The target is acyl carrier protein from Streptomyces, a member of the family that carries growing acyl chains during fatty acid and polyketide synthesis.

Target sequence: MTTDPTAMRILAEITAMLVQTVGDEFLLAEEVTFDTTFNEDLALESIEFVALAELLRQRYGAAADLISFLAEKDMEEILALTVGDLVAHISGTPVSAPAA

The binder is an antibody Fv made of two chains, VH and VL.

Starting binder: VH: QVQLLESGGKLVKPGGSLRLSCAASGFTNSPRSMIWIRQAPGKGLEWISYIGKSGKVMIYADSLMGRFTISRDNAKNSLYLQMNSLRTEDTAVYYCARQEVYINSDGALAFTLEHWGQGTLVTVSS VL: DIVMTQSPLSLPVTPGEPASISCRSSQSLLFFNGNDQFEWYLQKPGQSPQLLIYLASNRASGVPDRFSGSGSGTDFTLKISRVEAEDAGVYYCMQSVEIPRTFGGGTKVEIK

In silico complex, binder last:
Amino acid sequence: MTTDPTAMRILAEITAMLVQTVGDEFLLAEEVTFDTTFNEDLALESIEFVALAELLRQRYGAAADLISFLAEKDMEEILALTVGDLVAHISGTPVSAPAA
Amino acid sequence: QVQLLESGGKLVKPGGSLRLSCAASGFTNSPRSMIWIRQAPGKGLEWISYIGKSGKVMIYADSLMGRFTISRDNAKNSLYLQMNSLRTEDTAVYYCARQEVYINSDGALAFTLEHWGQGTLVTVSS
Amino acid sequence: DIVMTQSPLSLPVTPGEPASISCRSSQSLLFFNGNDQFEWYLQKPGQSPQLLIYLASNRASGVPDRFSGSGSGTDFTLKISRVEAEDAGVYYCMQSVEIPRTFGGGTKVEIK
Repeated sequence: MTTDPTAMRILAEITAMLVQTVGDEFLLAEEVTFDTTFNEDLALESIEFVALAELLRQRYGAAADLISFLAEKDMEEILALTVGDLVAHISGTPVSAPAA
Repeated sequence: QVQLLESGGKLVKPGGSLRLSCAASGFTNSPRSMIWIRQAPGKGLEWISYIGKSGKVMIYADSLMGRFTISRDNAKNSLYLQMNSLRTEDTAVYYCARQEVYINSDGALAFTLEHWGQGTLVTVSS
Repeated sequence: DIVMTQSPLSLPVTPGEPASISCRSSQSLLFFNGNDQFEWYLQKPGQSPQLLIYLASNRASGVPDRFSGSGSGTDFTLKISRVEAEDAGVYYCMQSVEIPRTFGGGTKVEIK
């Protein structure tokens, strides 16, 4: 698959949010990829999860907030959730746009 | 007002087949994943099978050895369990349950079984 | 599969007395957001199971204050501060950190 420049930019932005939230002594930016899982690779603390949700809302608006995104998913999807899934959601999230 | 109602439980001979149904009514949100759970007389609860909201992901307890098939029809708000090659140890009350995904602004994320049917009894006996 | 081990198996209790039920999991139940994906259910005689506690310590809607859950990781406890007659039944712990979900063997609470 070709690498989408918009997806790469969003990955870099989310990576910066993750490092800001967790701290660069625990997470290095080059460790985060589209395949990085929330459950197994990141394992955020509750406060870090909430902080990430706030950063996403500030940067991408209410339509891209993490809580709305997760509320749509089944348990098996959340168990396997990756940073790439979040990037795809953000790049495809319309602001008041018609249904696709 | 929300309800899950299992049906189809009856007496069946060993080696026989039976199809259980679970009808959902009163739910106003999108389809959710569903679970079959059984309870042998005087025993504990045993998870049997899971099906995702779209019906495309299906997961089974290893103890079933491929004898059961879970399915759903979202147009009919119905969940099914096809049980084949039944054995006496399959005798149980079979429950369907709907899994809720709860999430709030404080970061809580839970997968709860708030809604259970009343159960349907399957008896496997000669 | 995650094994859930409950104790005791049977718990006779005098009305008004406290009760305590333990559950241990074979591996950590902490989820990626820091929540413990752990629940307590009560099955009253002749009824379907009902949710009591989710995320280890949160009471479900309509559950009385006398029920409290605690613990994290692998060790969890349900306490009933003053047992009442309607509390009789079998209590089950359950993990929701992975599929398949698994239950403890149950604790039968009997009112003497």

Residues are numbered sequentially along each chain. Structures and binding effects alike in these notes are computational inferences, not laboratory observations.

The site on the target combines a greasy surface with an acidic edge. Helix residues Phe49, Ile67, Leu70, Met75, Ile78 and Leu79 supply much of the nonpolar area; Glu72, Asp74 and Glu76 supply negative charge. In the starting model, CDR-H3 of VH lies on the greasy part, CDR-H2 meets the acidic edge, and CDR-L1 of VL runs along the target loop around Asn39 and Leu44.

## Step 1: G52S and G107F in VH, F31L in VL

Three mutations arrive together. VH Gly52 (CDR-H2) sits lightly near target Asp74 and Glu76, VH Gly107 (CDR-H3) grazes Phe49 and Val50, and VL Phe31 (CDR-L1) packs against Asn39, Ile78 and Leu79. Binding after this trio is predicted to be stronger, and the variant becomes the current lead. Phe107 now packs against Phe49, Val50, Ala53, Leu66 and Ile67, Ser52 still touches lightly, and Leu31 keeps only slight contacts. A large nonpolar ring plausibly suits that nonpolar patch, but the gain cannot be divided among the three.

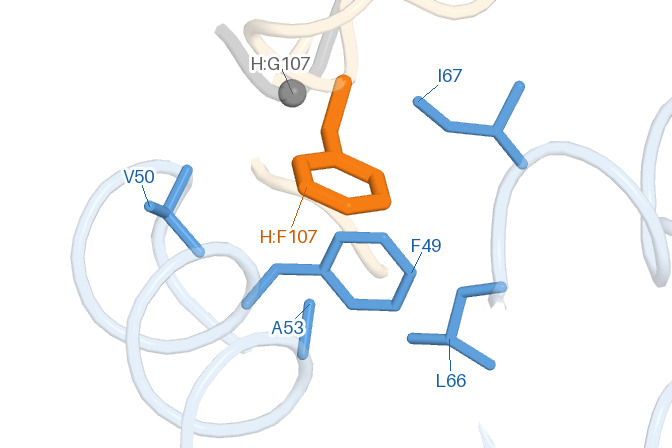
Close-up of VH G107F, with the old side chain in gray, the new one in orange, and target residues Phe49, Val50, Ala53, Leu66 and Ile67 in blue. Throughout, dashed lines are the polar contacts of just the one model drawn; a bond that most other predictions lack is treated as absent in the text.

## Step 2: N33G in VL

In CDR-L1, VL Asn33 pairs backbone to backbone with target Ser46 and packs on Phe49. Following N33G, predicted binding to the target is enhanced, and the mutation is carried forward. Gly33 now pairs with the backbone of Leu44, replacing the pairings that VL Phe32 and Gly34 made there. VH Asp106 gains a backbone hydrogen bond to Ser46, and VH Phe107 also reaches Leu70. Glycine's small size and flexibility may help the loop resettle.

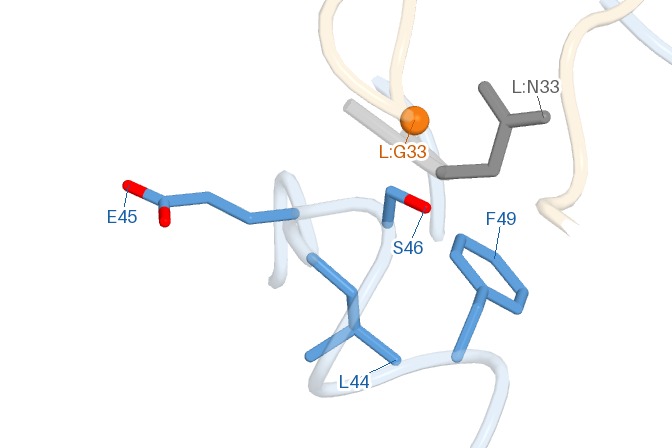
Close-up of VL N33G with target residues Leu44, Glu45, Ser46 and Phe49.

## Step 3: S52T in VH

VH Ser52 lies lightly against target Asp74 and Glu76; threonine adds one methyl group. Given S52T, the variant is expected to fall far short of the current lead, which stays in place. Yet Thr52 packs more fully on Glu76, and VH Ser33 gains a hydrogen bond to Asp74, while VH Val57 loses its packing on Glu76. These contacts do not explain so large a drop; the added bulk may be poorly tolerated.

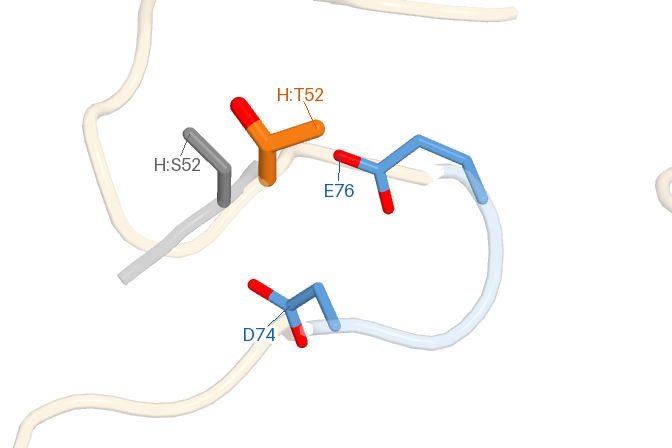
Close-up of VH S52T with target residues Asp74 and Glu76.

## Step 4: I103Y in VH

VH Ile103, in CDR-H3, packs against target Ile67, Leu70 and Ala71. The interaction between the target and the I103Y variant is predicted to suffer severely, so the lead is unchanged. The model does not settle on a trustworthy arrangement, leaving no new contacts to interpret. Tyrosine is larger and more polar than isoleucine, which may not suit this nonpolar spot.

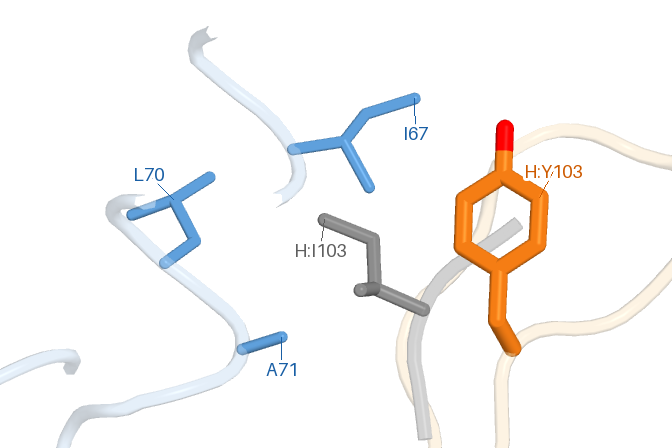
Close-up of VH I103Y, the variant laid onto the earlier design's pose, with target residues Ile67, Leu70 and Ala71.

## Step 5: S52Y and F107Y in VH, S96I in VL

VH Ser52 touches target Asp74 and Glu76 lightly. VH Phe107 packs across Phe49, Val50, Ala53, Leu66, Ile67 and Leu70, and VL Ser96 (CDR-L3) brushes Met75. The predicted interface for this triple mutant is likely much worse than that of the current lead, which is kept. No reliable pose emerges, so its contacts cannot be read. Bulk at position 52 is one possible cause, but this step cannot separate the three mutations.

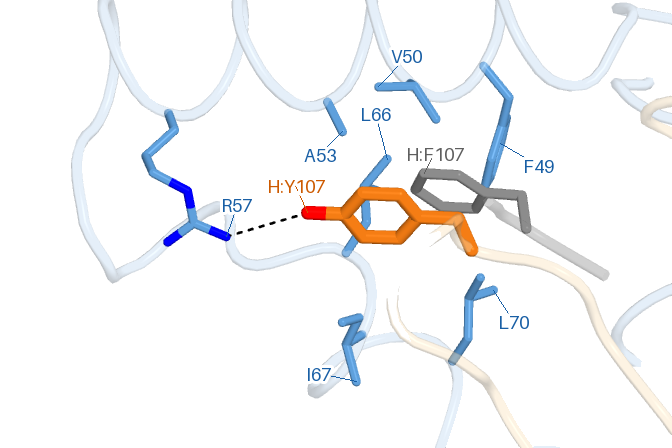
Close-up of VH F107Y with target residues Phe49, Val50, Ala53, Arg57, Leu66, Ile67 and Leu70.

## Step 6: K53Y in VH, L31Y in VL

VH Lys53, in CDR-H2, uses its side chain to hydrogen-bond the backbone of target Glu72, while its own backbone bonds to Asp74, on which it also packs. VL Leu31 packs on Leu79. The predicted binding verdict for K53Y with L31Y is sharply worsened, and neither mutation is kept. Again the model offers no dependable placement. Losing lysine's positive charge beside acidic residues may contribute, though the pair is not separated.

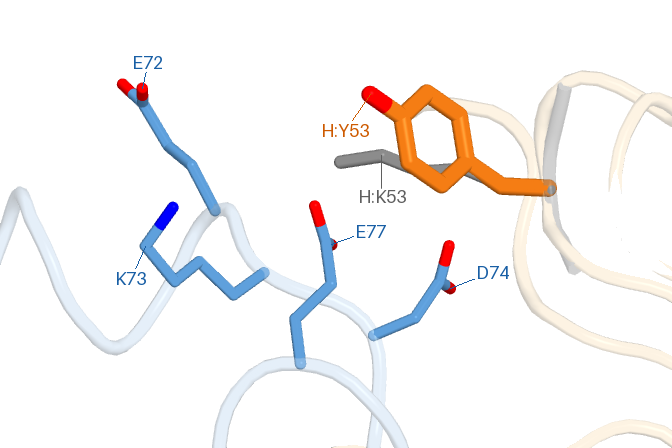
Close-up of VH K53Y, the variant laid onto the earlier design's pose, with target residues Glu72, Lys73, Asp74 and Glu77.

## Step 7: L109I in VH

VH Leu109, in CDR-H3, packs on target Ile78. Isoleucine has the same atoms, branched differently. Binding after L109I is predicted to be stronger, and the variant becomes the current lead. Ile109 packs on the same Ile78, so the listed contacts do not explain the gain. A subtle difference in side-chain shape is a reasonable guess, no more.

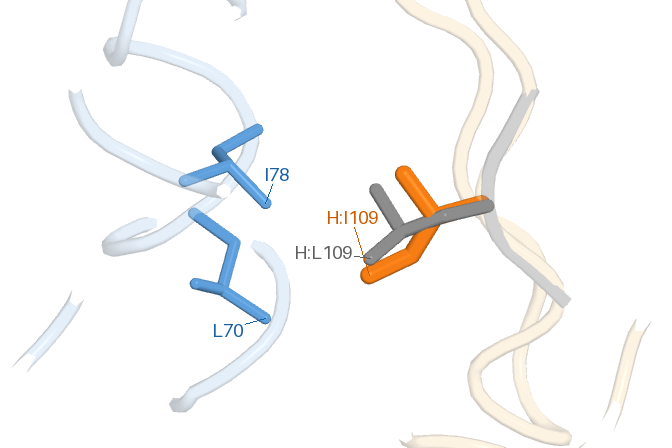
Close-up of VH L109I with target residues Leu70 and Ile78.

## Step 8: F107Y in VH

This mutation, seen in a group at step 5, now stands alone. VH Phe107 packs against target Phe49, Val50, Ala53, Leu66, Ile67 and Leu70. Following F107Y, predicted binding is essentially unaltered, and the lead keeps Phe107. Tyr107 holds all of those contacts except Leu70; VH Asp106 loses its backbone hydrogen bond to Ser46, while VL Leu31 gains packing on Asn39. Retaining an aromatic ring probably preserves most of the fit.

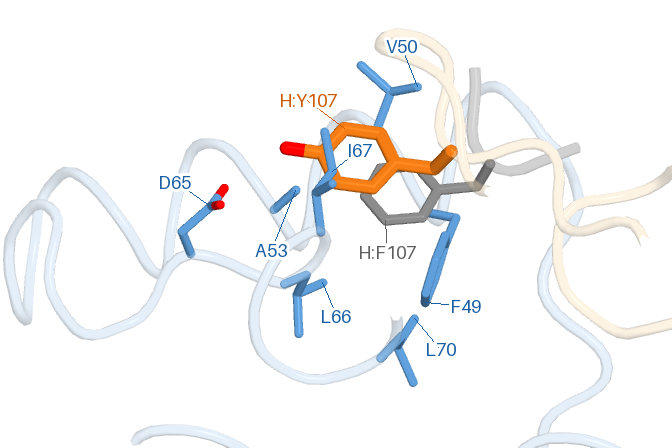
Close-up of VH F107Y with target residues Phe49, Val50, Ala53, Asp65, Leu66, Ile67 and Leu70.

## Step 9: F111K in VH

VH Phe111, in CDR-H3, packs against target Met75, Ile78 and Leu79. Given F111K, the variant is expected to fall far short of the current lead, which stands. The model cannot place it with confidence. A charged lysine is likely a poor replacement for a ring among such nonpolar neighbours.

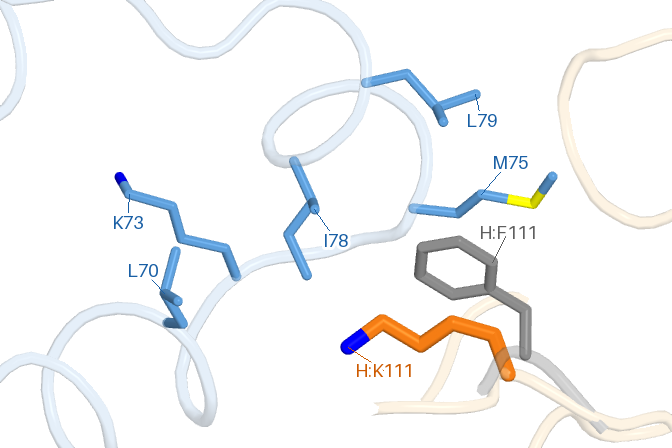
Close-up of VH F111K, the variant laid onto the earlier design's pose, with target residues Leu70, Lys73, Met75, Ile78 and Leu79.

## Step 10: F32M in VL

VL Phe32, in CDR-L1, packs on target Phe38, Asn39, Ala43, Phe49 and Ile78, and its backbone hydrogen-bonds to Asn39. The interaction between the target and the F32M variant is predicted to benefit, and the mutation joins the lead. Met32 keeps the backbone bond and every packing partner but Ala43. The contacts therefore do not account for the gain; methionine's flexible, nonpolar chain may simply fit better.

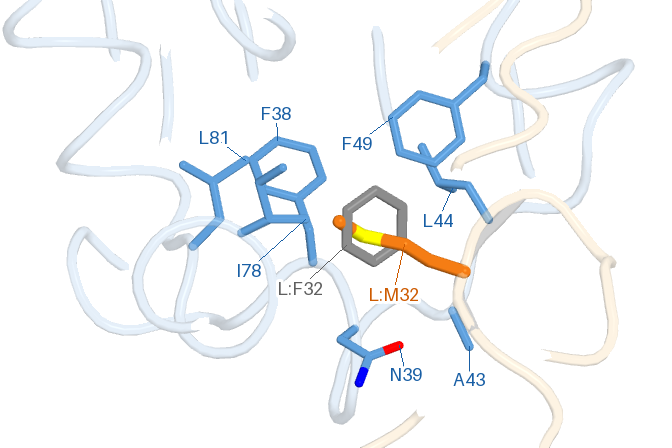
Close-up of VL F32M with target residues Phe38, Asn39, Ala43, Leu44, Phe49, Ile78 and Leu81.

## Step 11: F111L in VH, E98S in VL

VH Phe111 packs on target Met75, Ile78 and Leu79; VL Glu98 (CDR-L3) touches Met75 and Leu79 lightly. The predicted interface for this pair is likely worse than that of the current lead, which remains. Leu111 makes only light contact with the same three residues, and Ser98 is no more engaged than Glu98. VH Val101 gains packing on Ile78, and VH Ser33 a backbone hydrogen bond to Asp74. The smaller Leu111 may fill the space less well, but E98S could also contribute.

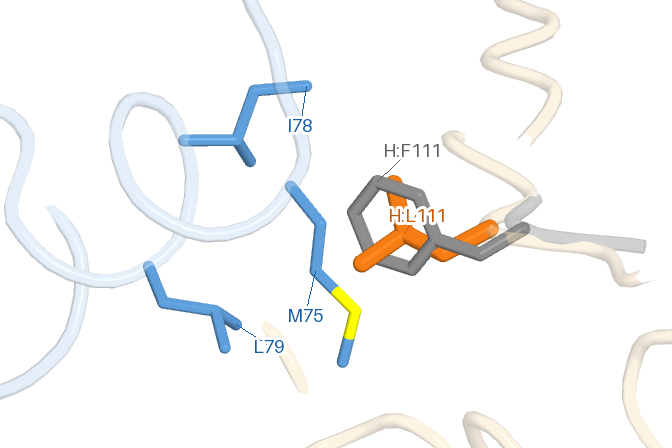
Close-up of VH F111L with target residues Met75, Ile78 and Leu79.

## Step 12: I99V in VL

VL Ile99, in CDR-L3, packs on target Met75 and Glu76. The predicted binding verdict for I99V is worsened, so isoleucine stays. Val99 still packs on Met75 but no longer on Glu76. Its shorter side chain offers less nonpolar surface, a likely reason for the loss.

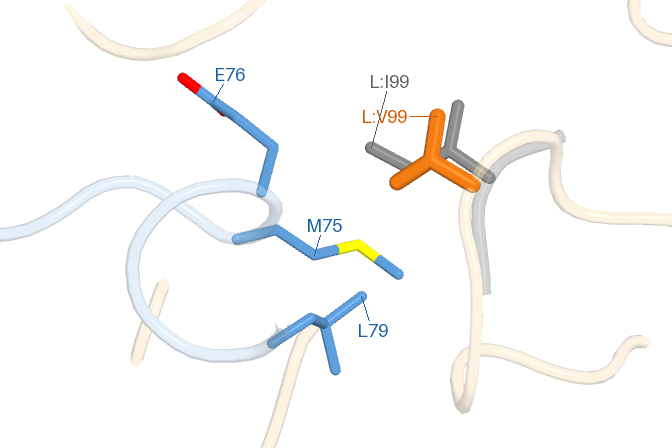
Close-up of VL I99V with target residues Met75, Glu76 and Leu79.

## Step 13: S33L and S52Y in VH

VH Ser33, in CDR-H1, lightly touches target Asp74; VH Ser52 does the same to Asp74 and Glu76. Binding after this double mutation is predicted to be far weaker, and the lead is unchanged. No credible pose is available. Both replacements are much bulkier than serine, which may crowd this edge, but their effects cannot be told apart.

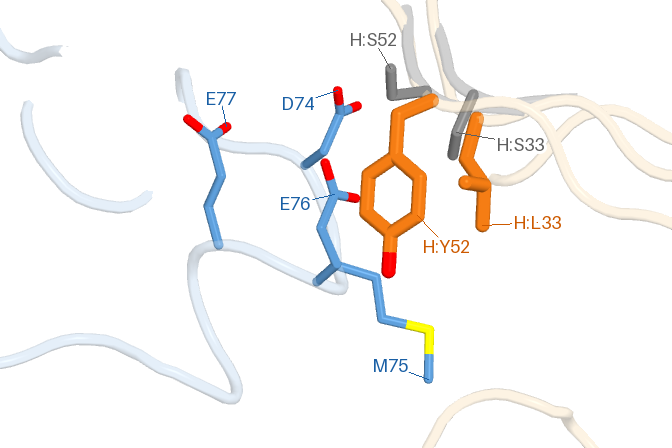
Close-up of VH S52Y and S33L, the variant laid onto the earlier design's pose, with target residues Asp74, Met75, Glu76 and Glu77.

## Step 14: Y50W and I109Y in VH, I99T in VL

VH Tyr50, in CDR-H2, hydrogen-bonds to target Glu76 and packs on it. VH Ile109 sits near Ile78, and VL Ile99 packs on Met75 and Glu76. Following these three mutations, predicted binding is greatly reduced; none is kept. The modelled complex is too uncertain to yield contacts. Threonine's polarity may suit position 99 poorly, but blame cannot be apportioned.

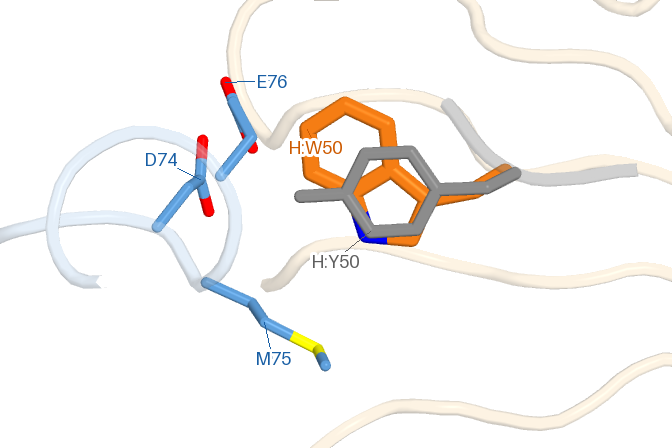
Close-up of VH Y50W, the variant laid onto the earlier design's pose, with target residues Asp74, Met75 and Glu76.

## Step 15: S33A and I103V in VH

VH Ser33 lightly touches target Asp74, and VH Ile103 packs on Ile67, Leu70 and Ala71. Given S33A with I103V, the variant is expected to surpass the current lead, and it takes over that role. Val103 keeps all three partners, the backbone of Ala33 hydrogen-bonds to Asp74, and the side chain of VH Arg32 now bonds to the backbone of Ala71. Small nonpolar residues appear compatible with both positions, though their contributions remain unseparated.

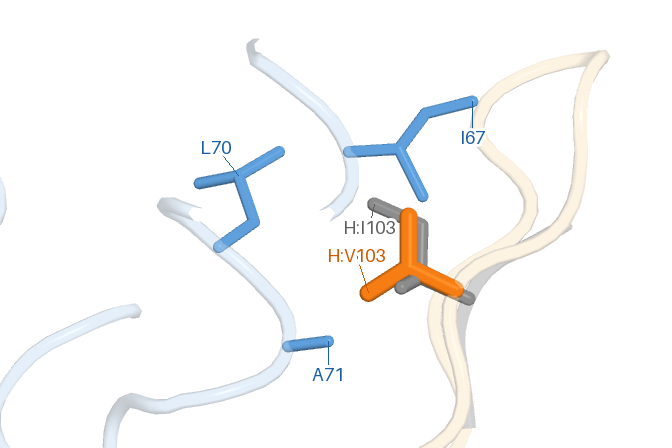
Close-up of VH I103V with target residues Ile67, Leu70 and Ala71.

## Step 16: G33R and E98R in VL

VL Gly33 pairs with the backbone of target Leu44, while VL Glu98 lightly touches Met75 and Leu79. The interaction between the target and this double mutant is predicted to suffer, and the lead holds. Arg33 forms salt bridges with Glu45 and Glu48, packs on Glu45, and hydrogen-bonds to the backbone of Ala43; Arg98 still touches only lightly. Meanwhile VL Met32 trades Ile78 for Ala43, and VL Arg101 loses Met75. The new charge pairs apparently do not compensate for what is disturbed.

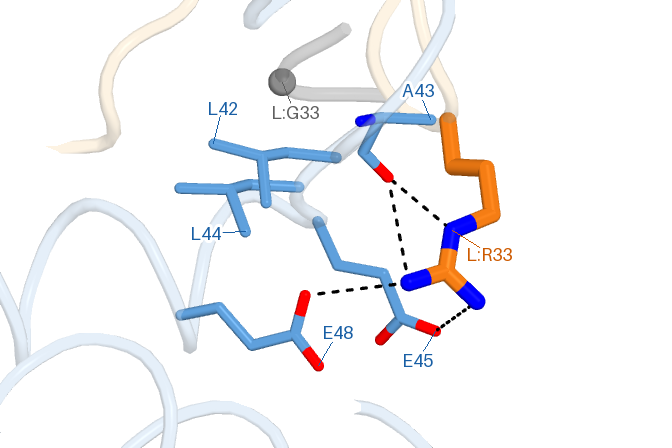
Close-up of VL G33R, the old binder laid onto the new pose, with target residues Leu42, Ala43, Leu44, Glu45 and Glu48.

## Step 17: S52T and F107Y in VH

Both mutations have appeared singly. VH Ser52 lightly touches target Asp74 and Glu76, and VH Phe107 packs on Phe49, Val50, Ala53, Leu66, Ile67 and Leu70. The predicted interface for this pair is likely far worse than that of the current lead, which is retained. Tyr107 keeps all six partners and Thr52 packs on both acids. VH Tyr50 gains a hydrogen bond to the backbone of Met75, but VH Arg32 loses its bond to that of Ala71. Since F107Y alone is neutral and S52T alone is very costly, Thr52 is the likelier culprit.

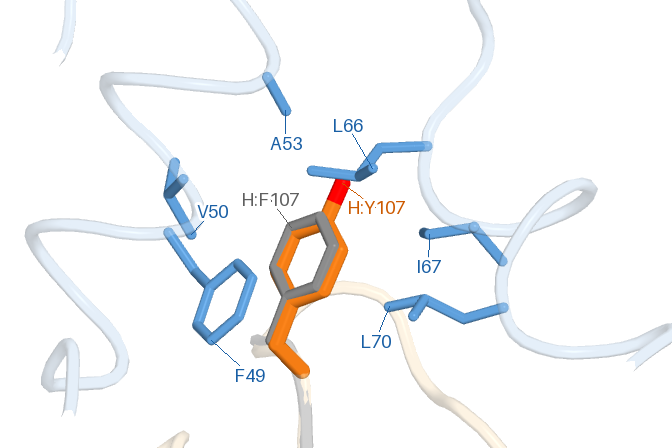
Close-up of VH F107Y with target residues Phe49, Val50, Ala53, Leu66, Ile67 and Leu70.

## The overall best

The step 15 design is the best overall, with predicted binding far better than the start's and a confidently modelled interface.

Final binder: VH: QVQLLESGGKLVKPGGSLRLSCAASGFTNSPRAMIWIRQAPGKGLEWISYISKSGKVMIYADSLMGRFTISRDNAKNSLYLQMNSLRTEDTAVYYCARQEVYVNSDFAIAFTLEHWGQGTLVTVSS VL: DIVMTQSPLSLPVTPGEPASISCRSSQSLLLMGGNDQFEWYLQKPGQSPQLLIYLASNRASGVPDRFSGSGSGTDFTLKISRVEAEDAGVYYCMQSVEIPRTFGGGTKVEIK

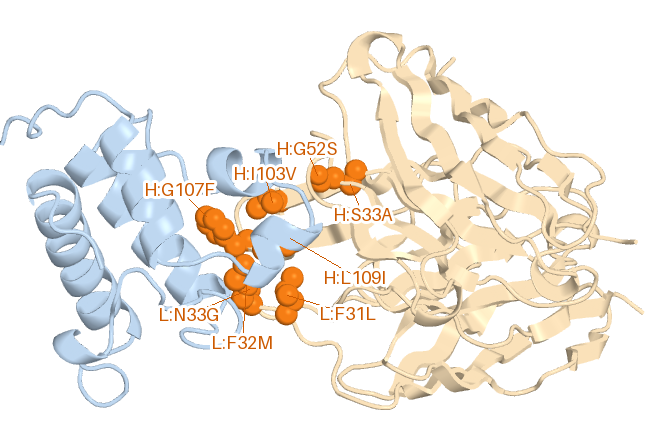
The whole final complex, target in pale blue and binder in pale orange, with side chains that differ from the start shown as orange spheres.

## What this target wants from a binder

The predictions favor a nonpolar CDR-H3 on the greasy helices. VH position 107 wants an aromatic ring, with Phe and Tyr nearly interchangeable. Position 111 favors Phe: Lys fails badly, and Leu does worse in a paired test. Position 103 accepts compact Ile or Val but not Tyr, and position 109 prefers Ile to Leu.

At the acidic edge, keep VH Tyr50 and Lys53, whose replacements fail only within groups, so their individual importance is unproven. Keep position 52 small: Ser serves well, while Thr is costly even alone. Ala at position 33 belongs to a successful pair.

On VL, Met at 32 improves on Phe, Gly at 33 improves on Asn, and Ile at 99 outperforms Val. Avoid assuming that added contacts or salt bridges mean stronger binding; Thr52 and the Arg33 pair both gain contacts, yet are predicted to bind less well.